# Reading an antibody interface on a predicted transcriptional regulator

The target is a predicted transcriptional regulator from Eubacteriales, and the sequence shown may be only one domain of it. The binder is an antibody Fv with a heavy chain (HC) and a light chain (LC). All structures and binding effects here are calculated estimates, not measurements, and only experiments could confirm them. Residues are numbered sequentially along each chain as shown, not by an antibody numbering scheme.

Target sequence: MDLQTLLDSRKITKYHLSKISGVPKTTVMDICSGKSSLHKCSAKTVQQLARALDCTMEDIMELGGIPAKPVRKRFSC

Starting design: VH: EVQLVQSGAEVKKPGESLKISCKGSGYTTPLLPIHWVRQAPGQRLEWMGSILLGDSEPAYNQKFKDRFVFSLDTSVSTAYLQISSLKAEDTAVYYCARSGAIIGLYWGQGTTVTVSS VL: DIQMTQSPSSVSASVGDRVTITCSASQGISTFLNWYQQKPGKAPKLLIYHASRLDSGVPSRFSGSGSGTDFTLTISSLQPEDFATYYCQYDGSTPWTFGGGTKLEIK

In silico complex, binder last:
């Protein structure tokens, strides 16, 4: 589930989310259209969205449609 | 964290009216509503509808458009369910609840209503 | 309107058993499904939201899975405090609807 699908299910407009969260409307639009990834947003932006949507920052991060997976970090440097 | 505290149990006779209060505390967002849910004895939970915190606009399940009124007093963070012309079939526990946009419902403790002659 | 069908309506089990409860939607509902536990005389308590996410403070023996139309709640090792009625709930559009419940009883 992505942010646009969530907003549609809750009948929340991108404008109202921007207004209540304080996140710029263009940022909300870019996230909904796929131009910007939630995983690349600042922690402040994620927190603003989580507070406005009354959920966790982790819930917001998972809206990018990429489920959390075990990450094996192979690092030779 | 949201806490919802409901008014106490009510025993009523058919034809009377009642008003249940649901006082919220903690963080709230005007994007998300307060919900009302009924549970008659031995029956499943029934979503009655909701009222949006930001504009006090109620939305009713079609089943509950008659005799049931949702209202809100934002100055005291309290939602109300009013039931008029009570019938014996209105005997139930009435819950208020809040949700996040992703997270499901967090419930008040319930208000038991008994309607009997 | 989306109809939610739970099965079984009741189950009798012993402490330590693995218990699976199912919930089926009349149409695809993606992952707009929640699970609640309700004990007699108490309000329902959220266990699982978004089909598979545990609410804060819920023991890890509870798990949810599924998407689309078929969903399961699993208790991996039943504890005495888990004897209750369990409800699934659709929240993707109005009206929000609940399953009929599954009563979990001690054997």
């Amino acid at each position: 589930m992505d942010l646009q699908t969530l907003l549609d299910s809750r009948k929340i407009t991108k404008y109202h989310l921007s207004k209540i969260s304080g996140v710029p409307k263009t940022t909300v639009m870019d996230i909904c259209s796929g131009k910007s990834s939630l995983h690349k947003c600042s922690a402040k932006t994620v927190q603003q969205l989580a507070r406005a949507l009354d959920c966790t920052m982790e819930d917001i991060m998972e809206l990018g449609g990429i489920p959390a997976k075990p990450v094996r970090k192979r690092f030779s440097c | 964290e949201v806490q919802l505290v409901q008014s106490g149990a009510e025993v009523k006779k058919p034809g009377e009216s009642l008003k249940i209060s649901c006082k919220g505390s903690g963080y709230t967002t005007p994007l998300l509503p307060i919900h009302w849910v009924r549970q008659a004895p031995g029956q499943r939970l029934e979503w009655m509808g909701s009222i949006l915190l930001g504009d006090s606009e109620p939305a009713y399940n079609q089943k509950f458009k008659d005799r049931f009124v949702f209202s809100l007093d934002t100055s005291v963070s309290t939602a109300y369910l009013q039931i008029s012309s009570l019938k014996a079939e209105d005997t139930a526990v009435y819950y208020c609840a809040r949700s996040g946009a992703i997270i499901g419902l967090y419930w008040g403790q319930g208000t038991t209503v008994t309607v009997s002659s | 309107d989306i109809q939610m069908t739970q099965s079984p309506s009741s189950v009798s089990a012993s402490v330590g058993d693995r218990v699976t409860i199912t919930c089926s939607a009349s149409q695809g509902i993606s992952t707009f499904l929640n699970w609640y536990q309700q004990k007699p005389g108490k309000a329902p308590k959220l266990l699982i939201y978004h089909a598979s996410r545990l609410d804060s403070g819920v023991p890890s023996r509870f798990s949810g899975s599924g998407s689309g139309t078929d969903f399961t709640l699993t208790i991996s090792s039943l504890q005495p405090e888990d004897f209750a009625t369990y409800y699934c709930q659709y929240d993707g559009s109005t009206p929000w609807t609940f399953g009929g419940g599954t009563k979990l009883e001690i054997k």

In the starting model, both chains meet a surface built mostly from helices, with greasy patches beside charged residues. From CDR-H1, HC L31 sits among target I12, H16, L17, I20 and A52, while HC L32 packs against target L53. The side chains of HC Y27 and T29 hydrogen-bond to the target backbone at R51 and A52. In CDR-H3, HC R98 forms a salt bridge with target D54, and HC A101, I102 and I103 lie over target L6, L53, C55, D59 and L63.

The light chain covers the other side. LC F32 packs on target M1, S9 and R10, and LC H50 also touches M1. LC Y49 hydrogen-bonds to target D59, LC R53 forms salt bridges with D59 and E62, and LC D91 forms one with R10.

## 1. HC I103V, LC F32I, LC D91Y

What happens when two hydrophobic side chains are trimmed, at HC 103 in CDR-H3 and LC 32 in CDR-L1, while the acid at LC 91 in CDR-L3 becomes tyrosine?

The variant is a much poorer predicted binder, so the starting design remains the best design so far. Before the change, HC I103 packs on target C55, LC F32 covers M1, S9 and R10, and LC D91 pairs with R10. Afterwards the model finds no placement it can trust. Valine and isoleucine are smaller than the residues they replace and may fill the surface less well, but the three replacements cannot be separated.

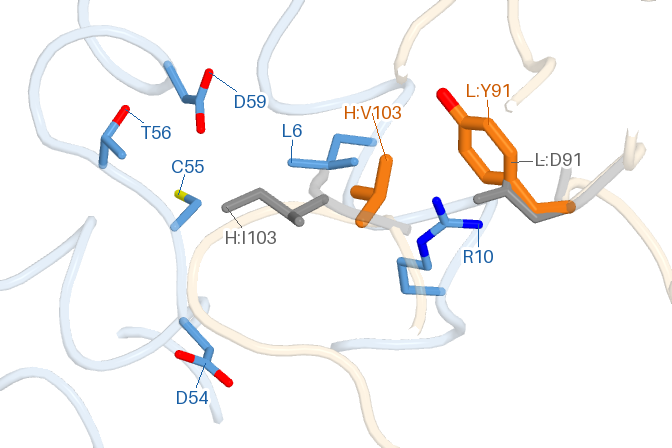
HC I103V and LC D91Y laid onto the earlier design's pose, with the old side chains in gray, the new ones in orange and target residues L6, R10, D54, C55, T56 and D59 in blue. Dashes in these pictures mark polar contacts in a single prediction; only those that persist from model to model count as bonds in the text.

## 2. HC Y27K, HC I103Y, LC R53D

Can HC 27 in CDR-H1 carry a lysine and HC 103 a tyrosine, while LC 53 in CDR-L2 switches from a positive to a negative charge?

The prediction shows a large loss, and the best design so far is kept. HC Y27 had bonded to the backbone of target R51, HC I103 had packed on C55, and LC R53 had paired with D59 and E62. None of these contacts can be read reliably in the variant. One likely contributor is LC R53D, which sets an acid facing two target acids.

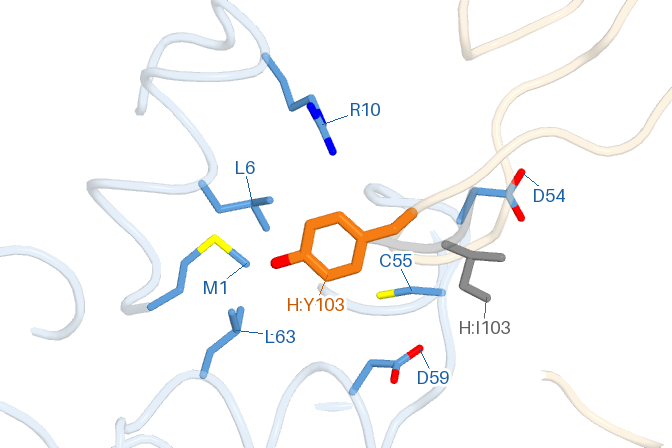
HC I103Y laid onto the earlier design's pose, near target residues M1, L6, R10, D54, C55, D59 and L63.

## 3. HC Y27G, HC S99N, LC Y49H

What if HC Y27 loses its side chain altogether, HC S99 in CDR-H3 becomes asparagine, and the framework residue LC Y49 becomes histidine?

This variant scores far below the best design so far, which stays in place. HC Y27 and LC Y49 had each supplied a hydrogen bond, to the backbone of target R51 and to D59, while HC S99 only grazed D54. The new complex has no dependable pose. Glycine has no side chain with which to replace the tyrosine's bond, which may be part of the problem.

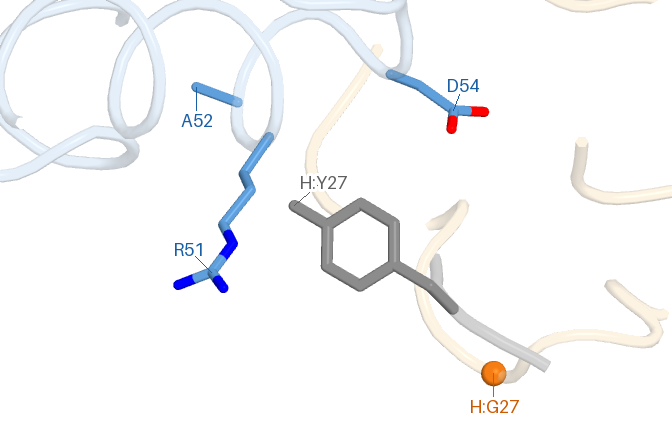
HC Y27G, near target residues R51, A52 and D54.

## 4. HC Y27P, HC L31V, LC F32H

How does the interface respond to proline at HC 27, a shorter hydrophobic residue at HC 31, and histidine at LC 32?

The modelled interface deteriorates badly, and nothing is carried forward. The binder shifts on the target. HC P27 makes no lasting contact, HC V31 keeps only I20 from its former hydrophobic neighbors, though its backbone now bonds to H16, and LC H32 keeps only M1. HC P33, L52 and A59 pick up target I12, H16 and K11, but HC T29 loses A52. Valine is smaller than leucine, so it probably fills the pocket around HC 31 less completely.

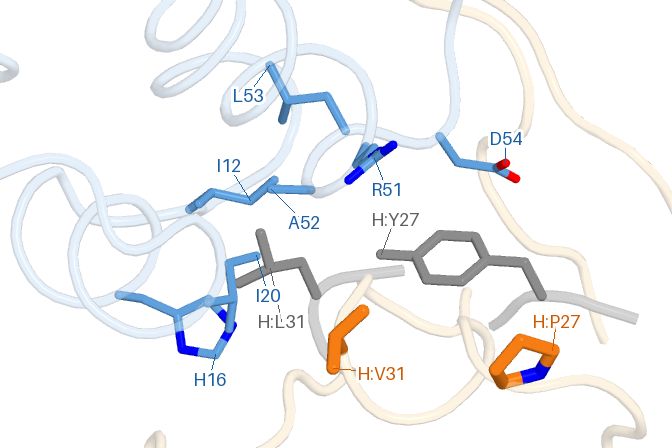
HC L31V and HC Y27P, near target residues I12, H16, I20, R51, A52, L53 and D54.

## 5. HC L31F, LC F32L, LC T94L

If HC 31 grows into a phenylalanine instead, and LC 32 and LC 94 both become leucine, does the added hydrophobic surface pay off?

The variant comes out behind in the prediction, by a clear margin, and the best design so far is unchanged. HC F31 packs only on target I20, with a backbone bond to H16, where leucine had touched five residues. LC L32 keeps M1 but loses S9 and R10, while LC L94 gains S9. The pose also shifts, costing HC Y27 its hold on R51 and HC T29 its bond to A52. The larger aromatic ring may simply not fit where the leucine did.

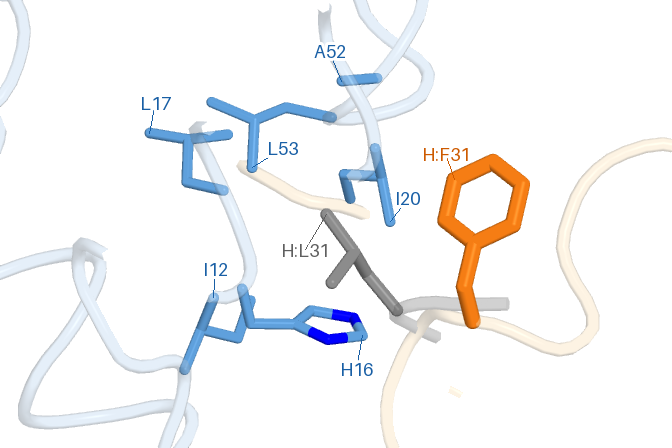
HC L31F, near target residues I12, H16, L17, I20, A52 and L53.

## 6. HC L32V, HC I102M, LC Y49F

Three conservative-looking replacements come together here: a shorter residue at HC 32, a more flexible one at HC 102, and a phenylalanine lacking only the hydroxyl at LC 49. Are they tolerated?

A large predicted loss follows, so the best design so far stands. HC L32 had packed on target L53, HC I102 on L6, C55, D59 and L63, and LC Y49 had bonded to D59. The model no longer commits to a binding position. Phenylalanine cannot make the tyrosine's hydrogen bond, a plausible cost, though the other two replacements may matter as much.

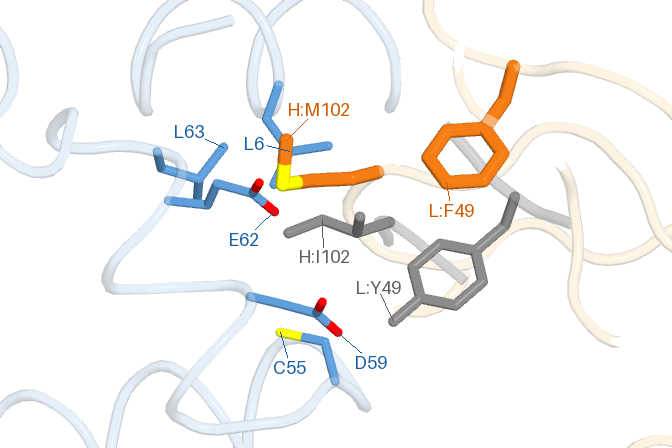
HC I102M and LC Y49F, near target residues L6, C55, D59, E62 and L63.

## 7. HC S99R, HC G100P, HC I102L

What does CDR-H3 make of an extra positive charge at 99, a proline at 100 and a leucine at 102?

The variant is a far poorer predicted binder and is set aside. HC S99 and G100 had made only light contact with target L53 and D54, while HC I102 sat on L6, C55, D59 and L63. With all three replaced, the pose cannot be trusted. Proline is much more rigid than glycine, so it may prevent the loop from taking its earlier shape.

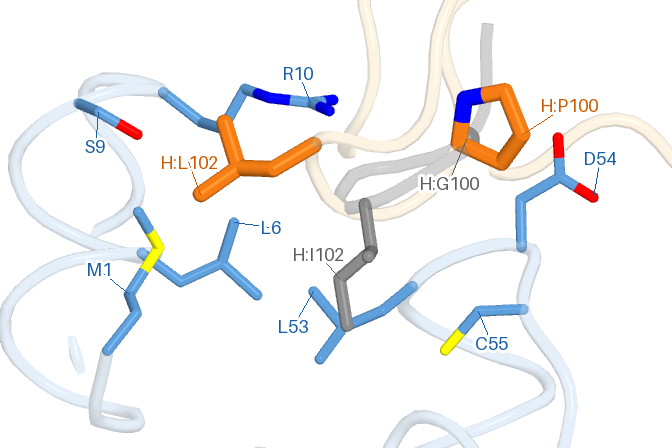
HC I102L and HC G100P, near target residues M1, L6, S9, R10, L53, D54 and C55.

## 8. HC T29S, HC L53I

Now two small changes: serine for threonine at HC 29 in CDR-H1, and isoleucine for leucine at HC 53 in CDR-H2. Do they matter?

The variant is a better predicted binder, and both replacements are carried forward. HC S29 keeps its side-chain bond to the backbone of target A52, as expected since serine retains the hydroxyl. HC 53 has no lasting contact before or after, while the unchanged HC L32 now also packs on D54. These contacts only partly explain the gain, and the two replacements are not tested apart.

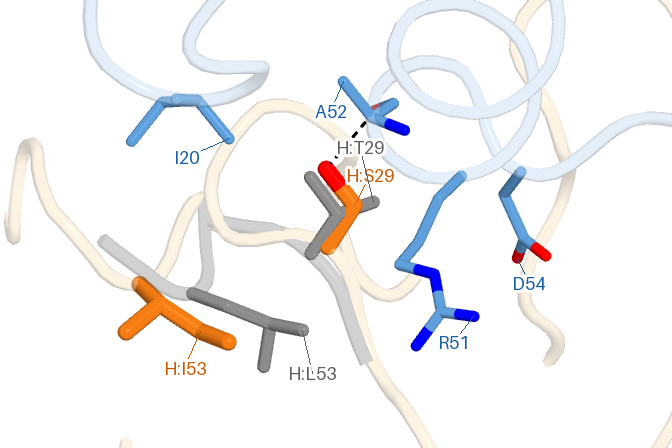
HC T29S and HC L53I, near target residues I20, R51, A52 and D54.

## 9. HC S29D, HC A101D, HC I103L

What if acids go in at both HC 29 and HC 101, with leucine at HC 103?

The variant ranks far below the best design so far, which still carries S29 and I53. HC A101 had packed on target L6 and L53 and made backbone bonds to R10 and L53, HC S29 had held A52, and HC I103 had packed on C55. The model gives no reliable replacement for these contacts. A charged side chain at HC 101 is probably a poor match for hydrophobic L6 and L53.

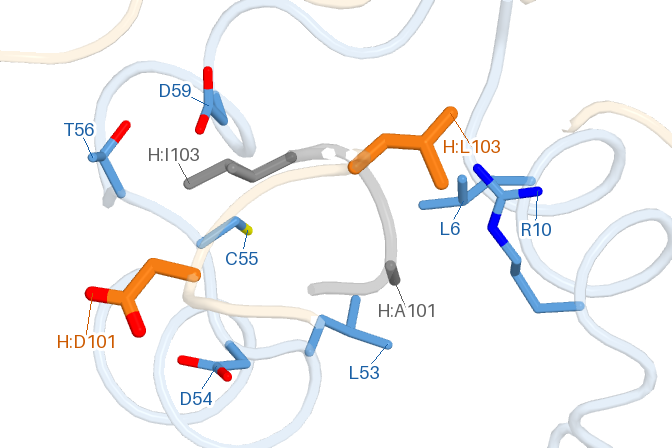
HC A101D and HC I103L laid onto the earlier design's pose, near target residues L6, R10, L53, D54, C55, T56 and D59.

## 10. LC Y49K, LC H50S

Target D59 is negative, so could a lysine at LC 49 serve in place of tyrosine, alongside a small serine at LC 50?

The prediction is a large loss, and neither replacement is kept. LC K49 only brushes D59, and LC S50 only brushes M1, which histidine had packed against. HC Y27 also loses R51 and HC A101 loses L6, although the backbone of HC I102 gains a bond to R10. Opposite charge alone does not seem to make up for the tyrosine's packing and hydrogen bond.

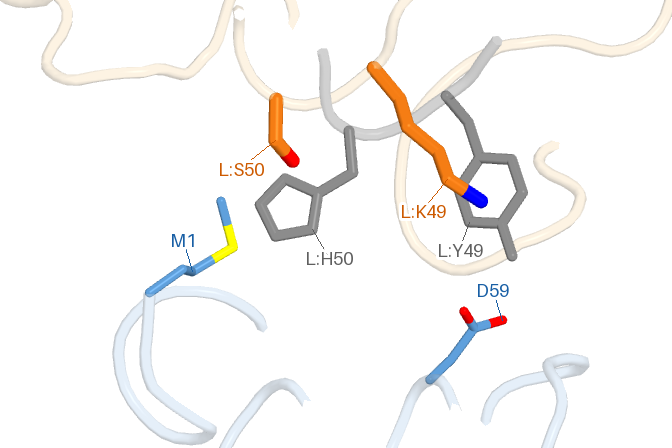
LC Y49K and LC H50S, near target residues M1 and D59.

## 11. HC A101Y, HC I103L, LC Y49F

Does a large aromatic residue at HC 101 work, with leucine at HC 103 and phenylalanine at LC 49?

It scores far below the best design so far, which is retained. HC A101 is a small residue in close contact with target L6 and L53, HC I103 touches C55, and LC Y49 bonds to D59. The variant yields no pose firm enough to interpret. Tyrosine is much bulkier than alanine and may not fit, while LC Y49F again removes a hydroxyl.

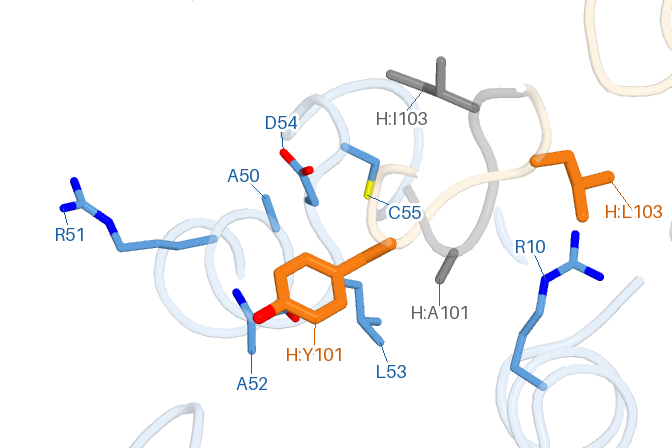
HC A101Y and HC I103L laid onto the earlier design's pose, near target residues R10, A50, R51, A52, L53, D54 and C55.

## 12. HC L32N, HC G100H, LC R53N

Can polar residues at HC 32, HC 100 and LC 53 do the work of leucine, glycine and arginine?

The modelled interface deteriorates sharply, and the best design so far remains. HC N32 does gain a hydrogen bond to target D54 and packs on R10, but it gives up L53. HC H100 finds no steady partner, and LC N53 loses both D59 and E62. The pose moves, and HC Y27 and A101 lose contacts too. Asparagine is uncharged, so it cannot replace arginine's salt bridges, a likely part of the loss.

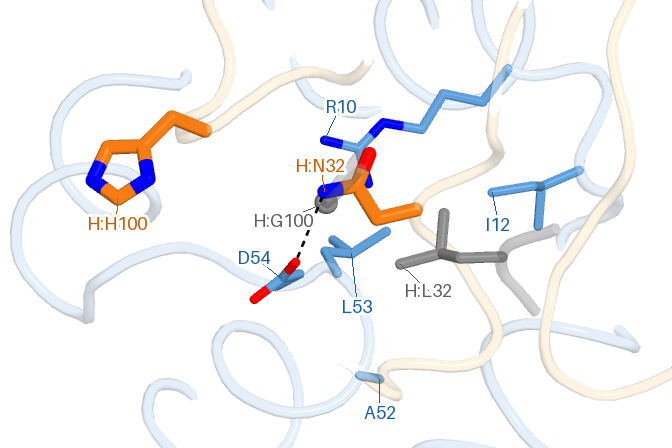
HC L32N and HC G100H, near target residues R10, I12, A52, L53 and D54.

## 13. HC G100R, HC A101S, LC G92N

What follows from a long charged residue at HC 100, a slightly larger polar one at HC 101, and a side chain at LC 92, where glycine had none?

The variant is a much poorer predicted binder, so nothing changes in the best design so far. HC G100 and LC G92 had made only slight contact, the latter near target S9 and R10, while HC A101 was well engaged with L6, L53 and R10. No trustworthy pose emerges. Adding bulk at three close-fitting points may crowd the interface, though the model does not show which one matters.

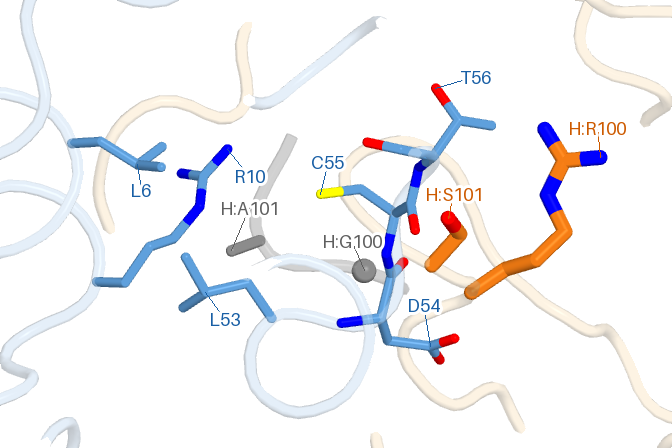
HC A101S and HC G100R laid onto the earlier design's pose, near target residues L6, R10, L53, D54, C55 and T56.

## 14. HC Y27A, HC L32V, LC D91E

LC D91E keeps the negative charge facing target R10. Does that hold up beside alanine at HC 27 and valine at HC 32?

There is a large predicted loss, and all three replacements are dropped. HC Y27 had bonded to the backbone of target R51, HC L32 had packed on L53 and D54, and LC D91 had paired with R10. The variant's pose is too uncertain to show what survives. Alanine cannot make the tyrosine's side-chain bond, and valine offers less surface than leucine, so either could contribute.

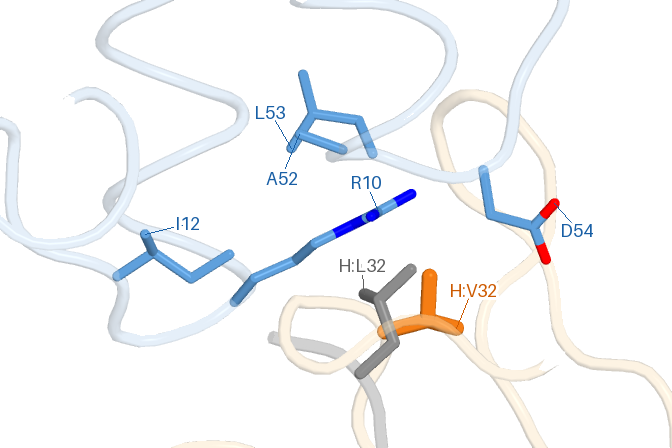
HC L32V, near target residues R10, I12, A52, L53 and D54.

## 15. HC L52F, HC G54L, LC T31K

Three positions without lasting target contact change here: HC 52 and HC 54 in CDR-H2, and LC 31 in CDR-L1. Can they add anything?

The variant comes out ahead in the prediction, and F52, L54 and K31 join the best design so far. HC L54 now packs on target H16, and the backbone of HC S29 gains a bond to D54. HC F52 and LC K31 still make no lasting contact. Leucine gives a hydrophobic side chain where glycine had none, which probably helps, but the share of each replacement is unknown.

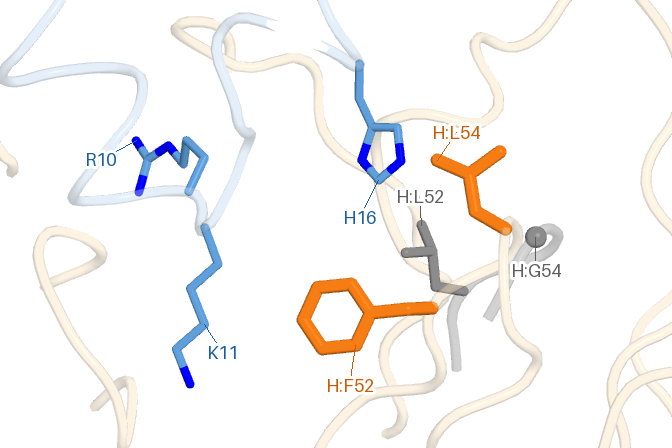
HC G54L and HC L52F, near target residues R10, K11 and H16.

## 16. HC P33F, HC P58T, LC D91S

What if HC 33 becomes a large aromatic residue, HC 58 becomes threonine, and LC 91 gives up its charge?

The modelled interface improves, and all three replacements are carried forward. HC F33 packs on target R10 and I12, contacts that proline lacked, and HC F52 now reaches I12 as well. LC S91 loses the salt bridge with R10 but keeps its backbone bond there. HC T28 gains a hydrogen bond to D54 and LC F32 gains T5, while HC Y27 lets go of R51. HC T58 touches nothing steadily. The broad aromatic surface of F33 is a plausible source of the gain, though not an isolated one.

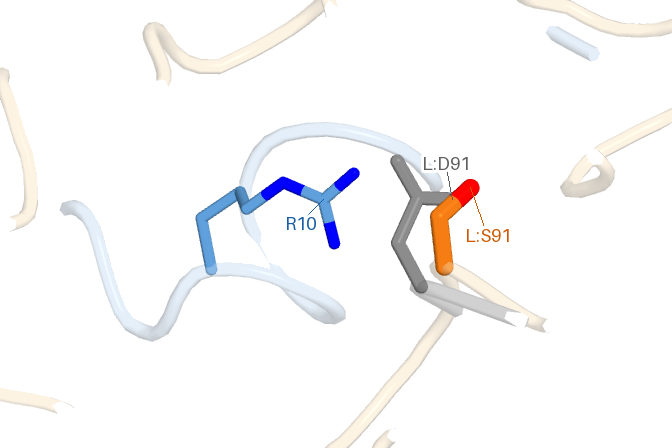
LC D91S, near target residue R10.

## 17. HC G100Y, LC Y49A, LC W96Y

Could a tyrosine at HC 100 and another at LC 96 in CDR-L3 offset the loss of the one at LC 49?

The variant scores clearly below the best design so far and is not adopted. HC Y100 packs on target R51 and A52, and LC Y96 packs on R10, so both gain contact. LC A49, however, no longer reaches D59 and merely grazes D54, and the binder sits differently on the target. Alanine can neither hydrogen-bond through its side chain nor cover much surface, which may outweigh the new contacts.

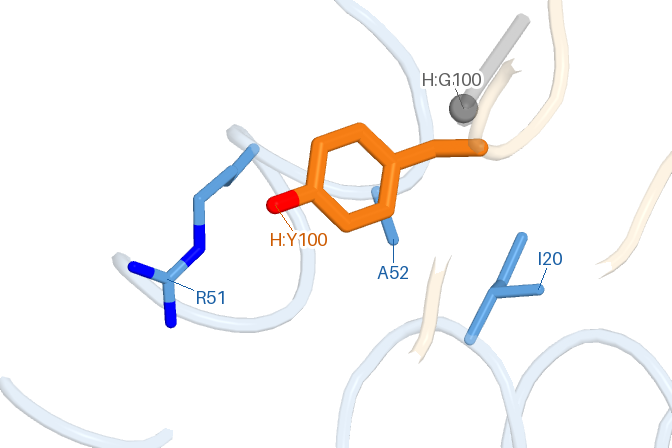
HC G100Y with the old binder laid onto the new pose, near target residues I20, R51 and A52.

## The final design

The overall best is the design with HC T29S, F33, F52, I53, L54 and T58, and LC K31 and S91. It is a far better predicted binder than the starting design, and its modelled pose is confident.

Final design: VH: EVQLVQSGAEVKKPGESLKISCKGSGYTSPLLFIHWVRQAPGQRLEWMGSIFILDSETAYNQKFKDRFVFSLDTSVSTAYLQISSLKAEDTAVYYCARSGAIIGLYWGQGTTVTVSS VL: DIQMTQSPSSVSASVGDRVTITCSASQGISKFLNWYQQKPGKAPKLLIYHASRLDSGVPSRFSGSGSGTDFTLTISSLQPEDFATYYCQYSGSTPWTFGGGTKLEIK

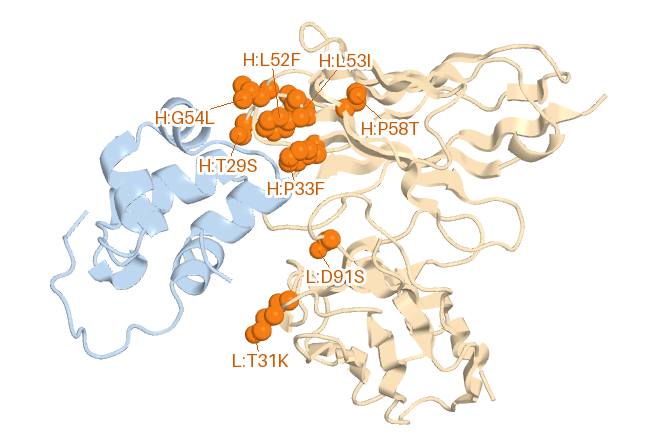
The whole final complex, with the target in pale blue, the binder in pale orange, and the side chains that differ from the start as orange spheres.

## What this target wants from a binder

The predictions favor a hydrophobic CDR-H1 and CDR-H2 against the target's helices. Leucine at HC 31 suits the patch around I12, L17, I20 and A52, and both the smaller valine and the larger phenylalanine appear in losing variants. Leucine at HC 32 also looks preferable to valine or asparagine. Phenylalanine at HC 33 and leucine at HC 54 add contact with R10, I12 and H16, though each arrived with other replacements. At HC 29, a small hydroxyl side chain keeps the bond to A52.

In CDR-H3, the predictions favor glycine at 100, small alanine at 101, and isoleucine at 102 and 103. No replacement tried at these positions appears in a winning variant, but none was tested alone. HC R98 was never changed, and its salt bridge with D54 is a sensible feature to keep.

On the light chain, tyrosine at 49 is the preferred partner for D59, since every substitute came with a loss. Phenylalanine at 32 and a positive charge at 53, facing D59 and E62, also look worth keeping. LC 91 is less clear. Serine came with a gain, while tyrosine and glutamate came with losses, so the backbone bond to R10 may matter more than the charge.

HC Y27 is a caution against reading too much into one contact. Its replacements all sit in losing variants, yet the final design does well without its bond to R51. The predictions advise against acids at LC 53, charge or bulk at HC 101, and any side chain at HC 100.